Engineer: The target is an AsnC family transcriptional regulator, with this sequence: MGMGPSGGTGGGTGAGGGTGAGTGAGIDGLDGRLIVLLAREPRIGVLEASRRLGVARGTVQARLDRLQSNGVIRGFGPTVDPAALGYPVTAFATLEIKQGQGADVRAHLATVPEVLELHTTTGQGDMLCRLVARSNADLQRVIDRVVGFEGIVRAATAIVMENPVPLRIIPLVEQAAADSAARSHGSR

The starting binder is this nanobody: QVQLQESGGGLVQAGGSLRLSCAASGSTSNIYVTGWYRQAPGKEREFVATILLDGSTIYADSVKGRFTISRDNAKNTVYLQMNSLKPEDTAVYYCAVHVLRPDSPGGHKEYWGQGTQVTVSS

In silico complex, binder last:
Amino acid sequence: MGMGPSGGTGGGTGAGGGTGAGTGAGIDGLDGRLIVLLAREPRIGVLEASRRLGVARGTVQARLDRLQSNGVIRGFGPTVDPAALGYPVTAFATLEIKQGQGADVRAHLATVPEVLELHTTTGQGDMLCRLVARSNADLQRVIDRVVGFEGIVRAATAIVMENPVPLRIIPLVEQAAADSAARSHGSR
Amino acid sequence: QVQLQESGGGLVQAGGSLRLSCAASGSTSNIYVTGWYRQAPGKEREFVATILLDGSTIYADSVKGRFTISRDNAKNTVYLQMNSLKPEDTAVYYCAVHVLRPDSPGGHKEYWGQGTQVTVSS
């Protein structure tokens, strides 16, 4: 499962800030090193992580517990490539939604397995949807299932040609930890 | 093939609570979305709540904060806890599931329960 406690497919979820916890705020250098280590070696045990980080095992466990409880770490799971599952085609659909039907549209799109993520964007009724398909011909079937729902007024689809910067979190974690250290020294 | 049995409806006074159950039987391992819908007399069926395979939930604005959807995988049962009930919540409540079809690539099927009546008196 490439998604946190919420399972599902695809790594295309909105990176960063989970529900409830402020992104970047409240992580320090050790938190950052722990998160990076877990991102690179997700099956590492707490004992080995403590050796790698140069701290007591209890410190690692306490930091891990805190990062999970405050929502910085949303969960653990494998990152799965949709293309390896037979879905090499990716597209983004921008959706215009009927007034007052946002929840209905969200519930409908949740029933479509090829919808890997859905965002509500600025402007009422507007959503951005990441889709996968088995081929360009199959993409039409997926789009039809999405836009066939009565609450969707219009859709504009863009097929992805390349994904040169795939979803990732490590550089942002390192930046957040560095920003926290700079604030501690009063230099920013 | 999936069969759904809703239960837990009834008559309750405003401000009261009910818990609806949707028990699934048959080929339940391929269920990936379960939702509750409701239909009041003379109204169109409306969305209430959905729980996804990963446990995440979606609620209609009219019930958010008052209703909670949850799942017991051991019992193949999805619940709708309805608190702070209002007369406007009076409706037949339906459970629906979406099932991935193993014999039909890219296919899925939805199954609906028979519905359970909830009546909220003032």

Analyst: All structures and binding outcomes here come from computed models of the complex and the scoring of their interfaces, not from measurement.

Engineer: What does L52F+D54N+G106L do to the binder?

Analyst: It brings a large predicted loss. In the parent, Leu52 in CDR2 rests on target Ala110, Asp54 has no consistent partner, and Gly106 in CDR3 grazes target Glu114, Arg134 and Arg141. The new design cannot be placed reliably on the target, so no single change can be blamed.

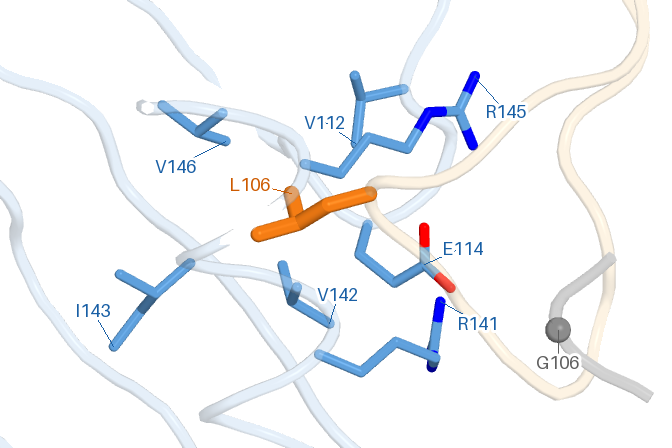
G106L is overlaid on the parent's pose near target Glu114, Arg141 and Arg145, with the old residue gray, the new one orange and the target's residues blue. The close-ups each come from a single predicted structure, whose polar contacts are dashed; some don't hold up in repeat predictions, and the text doesn't count them.

Engineer: How about Y32N+V33I+G106A?

Analyst: That is expected to be a much weaker binder. In the parent's CDR1, Tyr32 hydrogen-bonds to the backbone of target Thr111 and lies against Thr111 and Pro113, while binder Val33 also meets Thr111. No dependable pose emerges. Asparagine may be too short to replace the tyrosine, though the other changes could contribute.

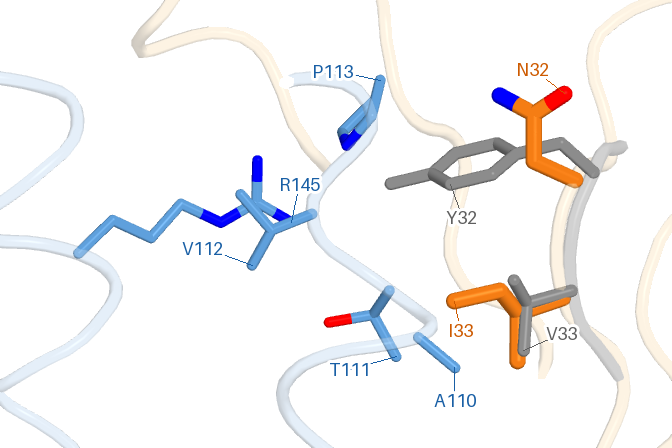
Y32N+V33I is overlaid on the parent's pose beside target Thr111 and Pro113.

Engineer: And Y32F+V33I+S56V?

Analyst: It is far inferior by the score, and its placement is uncertain. Binder Ser56 has no lasting contact to lose. Phenylalanine keeps the ring but lacks the hydroxyl, so it may forfeit the bond to target Thr111, and isoleucine might crowd the same spot.

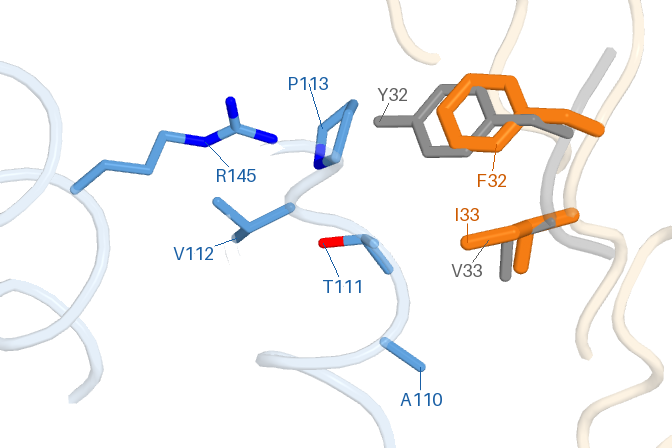
Y32F+V33I is shown with target Ala110, Thr111 and Pro113.

Engineer: What happens with D54A+S56E+I58Y?

Analyst: A large loss is predicted. Of these CDR2 residues, only Ile58 engages the target in the parent, lying against target Arg106. A bulky tyrosine may fit poorly there, but without a trustworthy pose that is a guess.

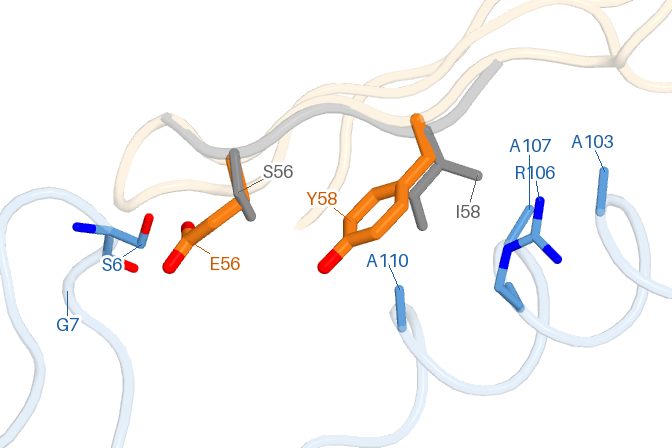
S56E+I58Y is overlaid on the parent's pose near target Ala103, Arg106 and Ala107.

Engineer: And D54S+S56H+I58D, at the same positions?

Analyst: This too is expected to be a far weaker binder, with no settled pose. Aspartate could in principle pair with target Arg106, but it removes the nonpolar surface of binder Ile58. That packing may matter, although neither design isolates it.

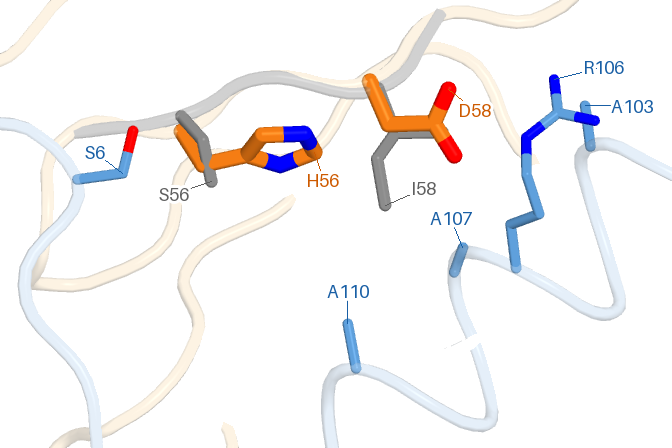
S56H+I58D is overlaid on the parent's pose near target Arg106 and Ala110.

Engineer: What about Y59E alone?

Analyst: The score is essentially level, so the parent stays. Binder Tyr59 only brushes target Ala103 and Arg106, and glutamate does the same, forming no salt bridge.

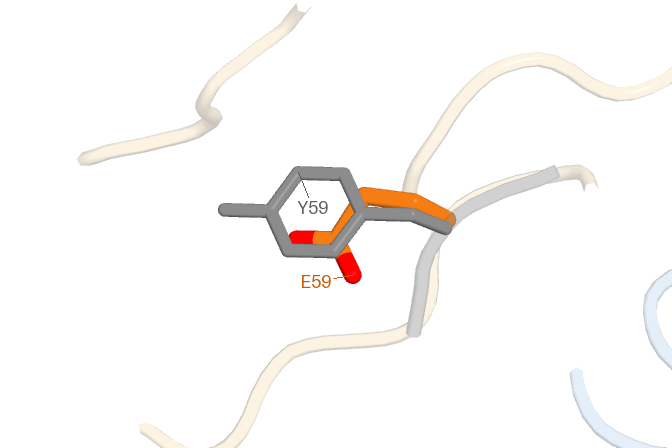
Y59E is shown with no target residue near enough to draw.

Engineer: What does H108T do?

Analyst: It gives a predicted gain and becomes the parent. Binder His108 in CDR3 hydrogen-bonds to target Arg145 and leans on it. Threonine keeps a hydrogen bond to that arginine and packs against target Pro113 instead. Its compact pairing of hydroxyl and methyl seems to suit a spot with both polar and nonpolar neighbours.

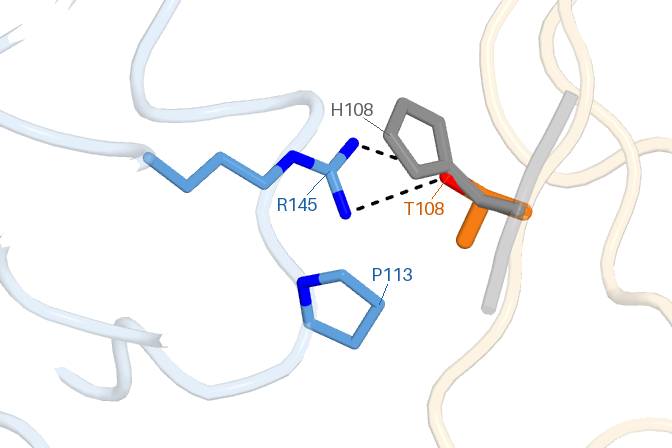
H108T is shown with target Pro113 and Arg145.

Engineer: From there, how does V33N+P105W+T108Q fare?

Analyst: It is far inferior by the score, with no reliable pose. Binder Val33, which meets target Thr111, turns polar, and Pro105, just within reach of target Arg134, turns bulky. Glutamine also replaces the threonine that touches target Pro113 and Arg145. Any of these could be responsible.

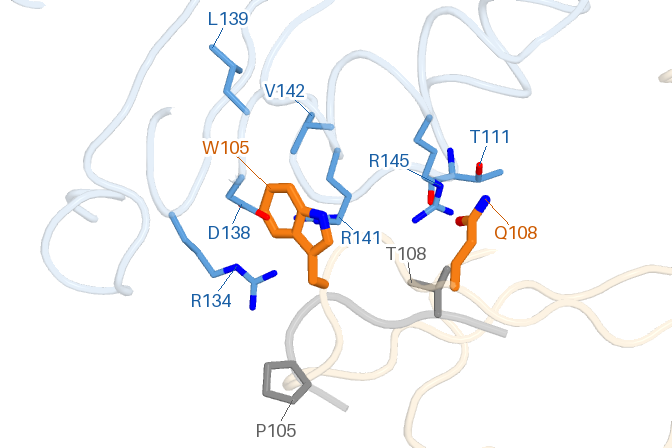
P105W+T108Q is overlaid on the parent's pose near target Arg134, Arg141 and Arg145.

Engineer: And L53I+S56D+T108R?

Analyst: The predicted loss is large, and the binder's position is unresolved. Its Leu53 and Ser56 make no regular contact in the parent, so suspicion falls on T108R, which would put a positive charge beside target Arg145.

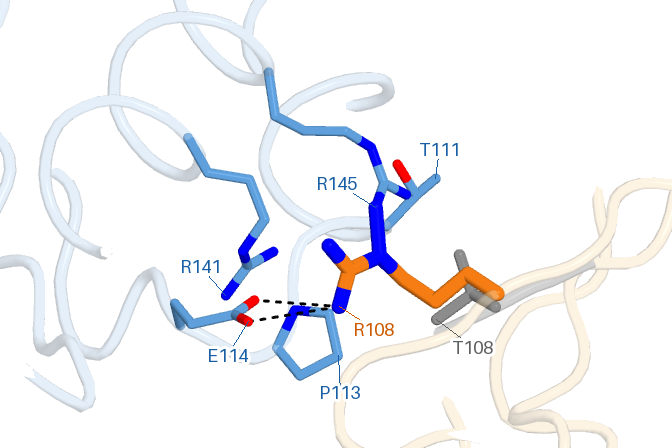
T108R is shown with target Pro113, Glu114 and Arg145.

Engineer: What comes of Y32F+V33I+G106D?

Analyst: A much weaker binder is expected, again without a credible pose. Binder Gly106 only skims target Arg134 and Arg141 in the parent. Both designs containing Y32F+V33I fare badly, which suggests a disturbed fit around target Thr111 and says little about the aspartate.

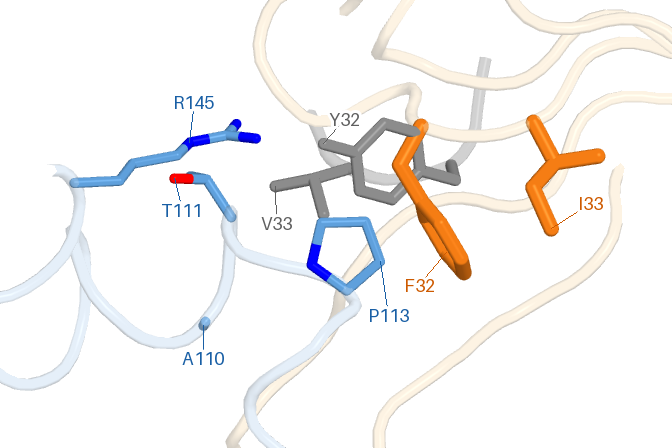
Y32F+V33I is shown with target Thr111, Pro113 and Arg145.

Engineer: How about T50L+L52V+L53I?

Analyst: This is superior by the score, and all three changes carry forward. Binder Thr50 hardly reaches target Ala107, whereas Leu50 covers both Ala107 and Ala110 on the target's helix. Binder Val52 gives up the old Ala110 contact, and position 53 remains unengaged. Elsewhere, binder Asp61 gains a salt bridge to target Arg106, the backbone of binder Pro105 hydrogen-bonds to target Arg134, and binder Thr108 settles against target Arg145. Leucine plausibly fills the space over the small alanines, though its share is not isolated.

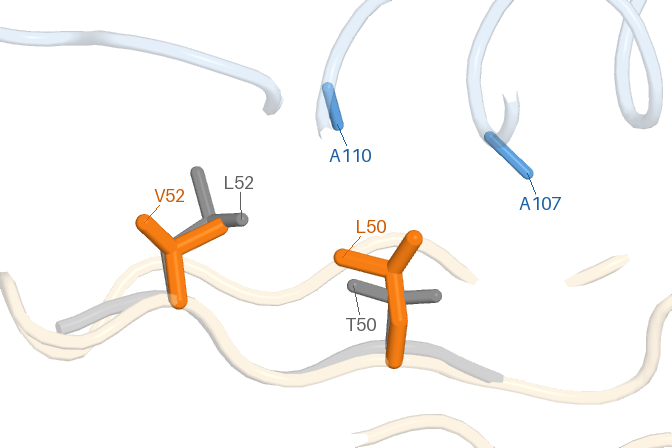
T50L+L52V is shown by target Ala107 and Ala110, with the old binder overlaid on the new pose.

Engineer: What does Y32F+L50D+G106V do on that parent?

Analyst: It causes a large predicted loss and leaves no convincing pose. Aspartate would put a charge where binder Leu50 covers the target's alanines, and Y32F removes the hydroxyl near target Thr111. Both are plausible costs, and the valine's part is unknown.

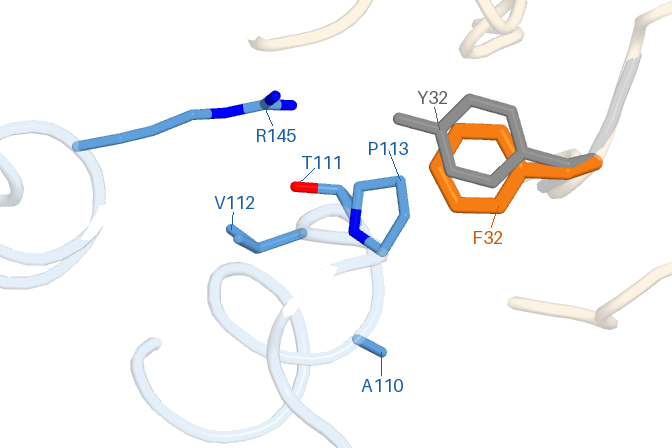
Y32F is overlaid on the parent's pose beside target Thr111 and Pro113.

Engineer: And S56I+L100I+G106D?

Analyst: Predicted binding is about unchanged, so the parent stays. Binder Ile100 sits more fully on target Pro113 than leucine does, and position 56 still has no partner. Binder Asp106 only grazes target Glu114, Arg141 and Arg145. The pose moves, and the binder loses its Asp61 salt bridge and Pro105 hydrogen bond, perhaps cancelling the added packing.

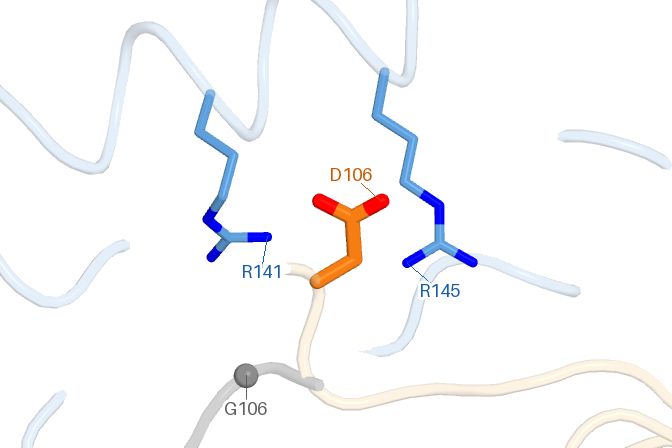
G106D is shown by target Arg141 and Arg145, with the old binder overlaid on the new pose.

Engineer: What about H98L?

Analyst: It is expected to be a far weaker binder. Leucine touches target Thr111 as the histidine does, but the pose shifts. The binder loses Tyr32's hydrogen bond and Val33's packing at that threonine, along with Pro105's bond to target Arg134, while binder Trp112 picks up target Met3. The flat, polar histidine may help position CDR1 in a way leucine cannot.

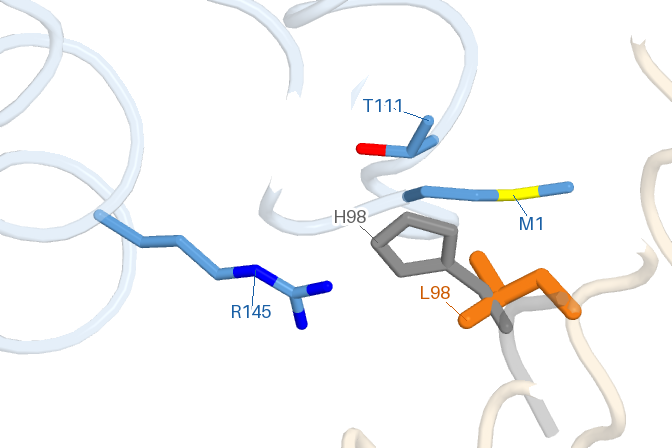
H98L is shown with target Met1, Thr111 and Arg145.

Engineer: How does V99T+L100I+G106D turn out?

Analyst: A gain is predicted, and this becomes the parent. Where glycine made only glancing contact, binder Asp106 now forms a salt bridge with target Arg141 and lies against Arg145. Binder position 99 stays unengaged, position 100 still just brushes target Pro113, and Pro105 loses its hydrogen bond. The charge pairing is the likeliest cause, but it seems to depend on context, since the same aspartate forms no bridge in S56I+L100I+G106D. The contacts do not explain that difference.

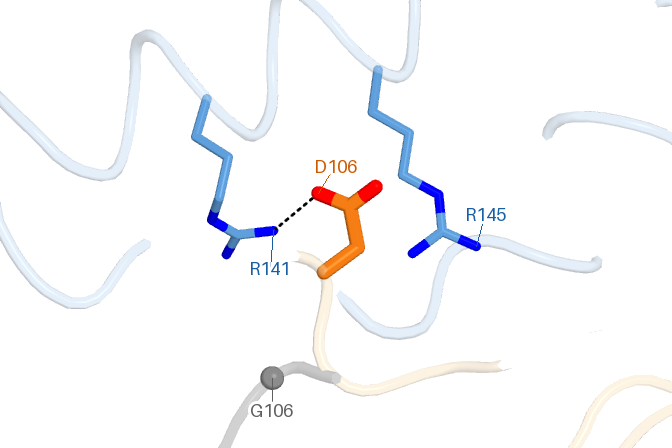
G106D appears with target Arg141 and Arg145, with the old binder overlaid on the new pose.

Engineer: What does L50I do?

Analyst: It is inferior by the score. Binder Leu50 spans target Ala107 and Ala110, but isoleucine reaches only Ala107, and the bridge from binder Asp61 to target Arg106 disappears. Since threonine also falls short here, branching close to the backbone seems to limit the reach this position needs.

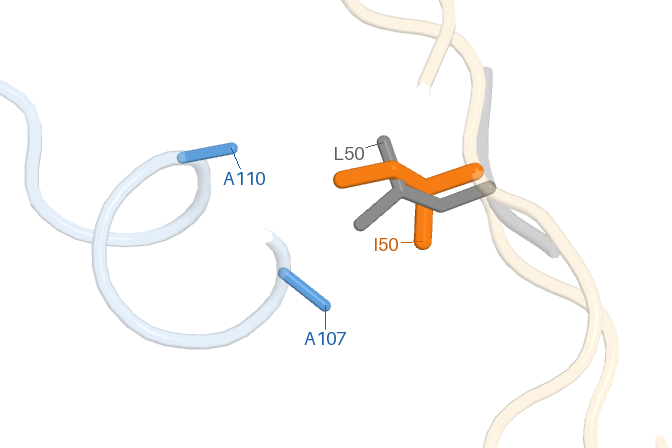
L50I is shown with target Ala107 and Ala110.

Engineer: And Y32F by itself?

Analyst: That is a predicted loss. Phenylalanine still rests on target Thr111 and Pro113 but cannot hydrogen-bond to the Thr111 backbone. The pose shifts, breaking the backbone hydrogen bond from binder Phe47 to target Asp104 and the salt bridges of binder Asp61 and Asp106. The hydroxyl therefore appears to keep the wider interface aligned.

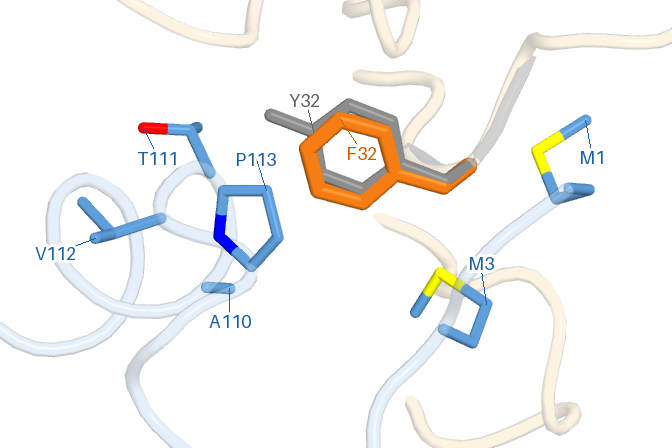
Y32F is shown by target Thr111 and Pro113, with the old binder overlaid on the new pose.

Engineer: Which design is best overall?

Analyst: The one carrying T50L+L52V+L53I+V99T+L100I+G106D+H108T. It is expected to be a much stronger binder than the start, though its modelled interface is only moderately confident. Its sequence is: QVQLQESGGGLVQAGGSLRLSCAASGSTSNIYVTGWYRQAPGKEREFVALIVIDGSTIYADSVKGRFTISRDNAKNTVYLQMNSLKPEDTAVYYCAVHTIRPDSPDGTKEYWGQGTQVTVSS

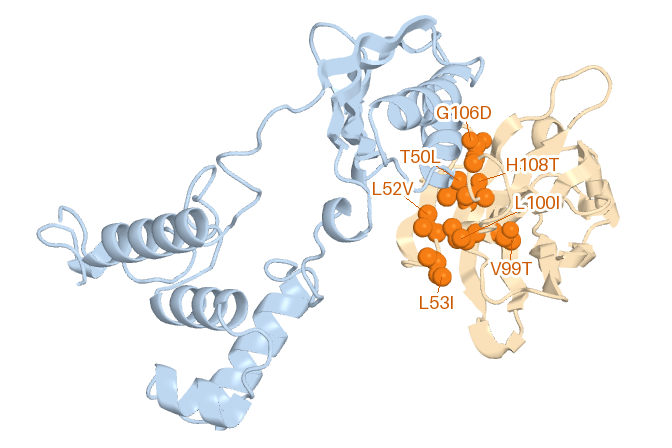
The final complex shows the target in pale blue and the binder in pale orange, with side chains that differ from the start as orange spheres.

Engineer: So what does this target want from a binder?

Analyst: The predictions favor a precise fit around the target's loop at Thr111 and Pro113. Binder Tyr32 supplies both ring and hydroxyl there, with Val33 and His98 alongside. Over target Ala107 and Ala110, they favor a nonpolar side chain with leucine's reach at binder position 50. Binder Phe47 and Ile58 cover more of that helical stretch, and Asp61 pairs with target Arg106. Facing target Arg141 and Arg145, they favor small acidic or hydrogen-bonding residues: binder Thr108 and, where the pose allows its salt bridge, Asp106.

Single changes argue against phenylalanine at binder position 32, isoleucine at 50 and leucine at 98, each of which keeps some local packing but loses bonds elsewhere. Combined changes suggest, less firmly, avoiding a charge at 50, long side chains at 108, and tyrosine or aspartate at 58.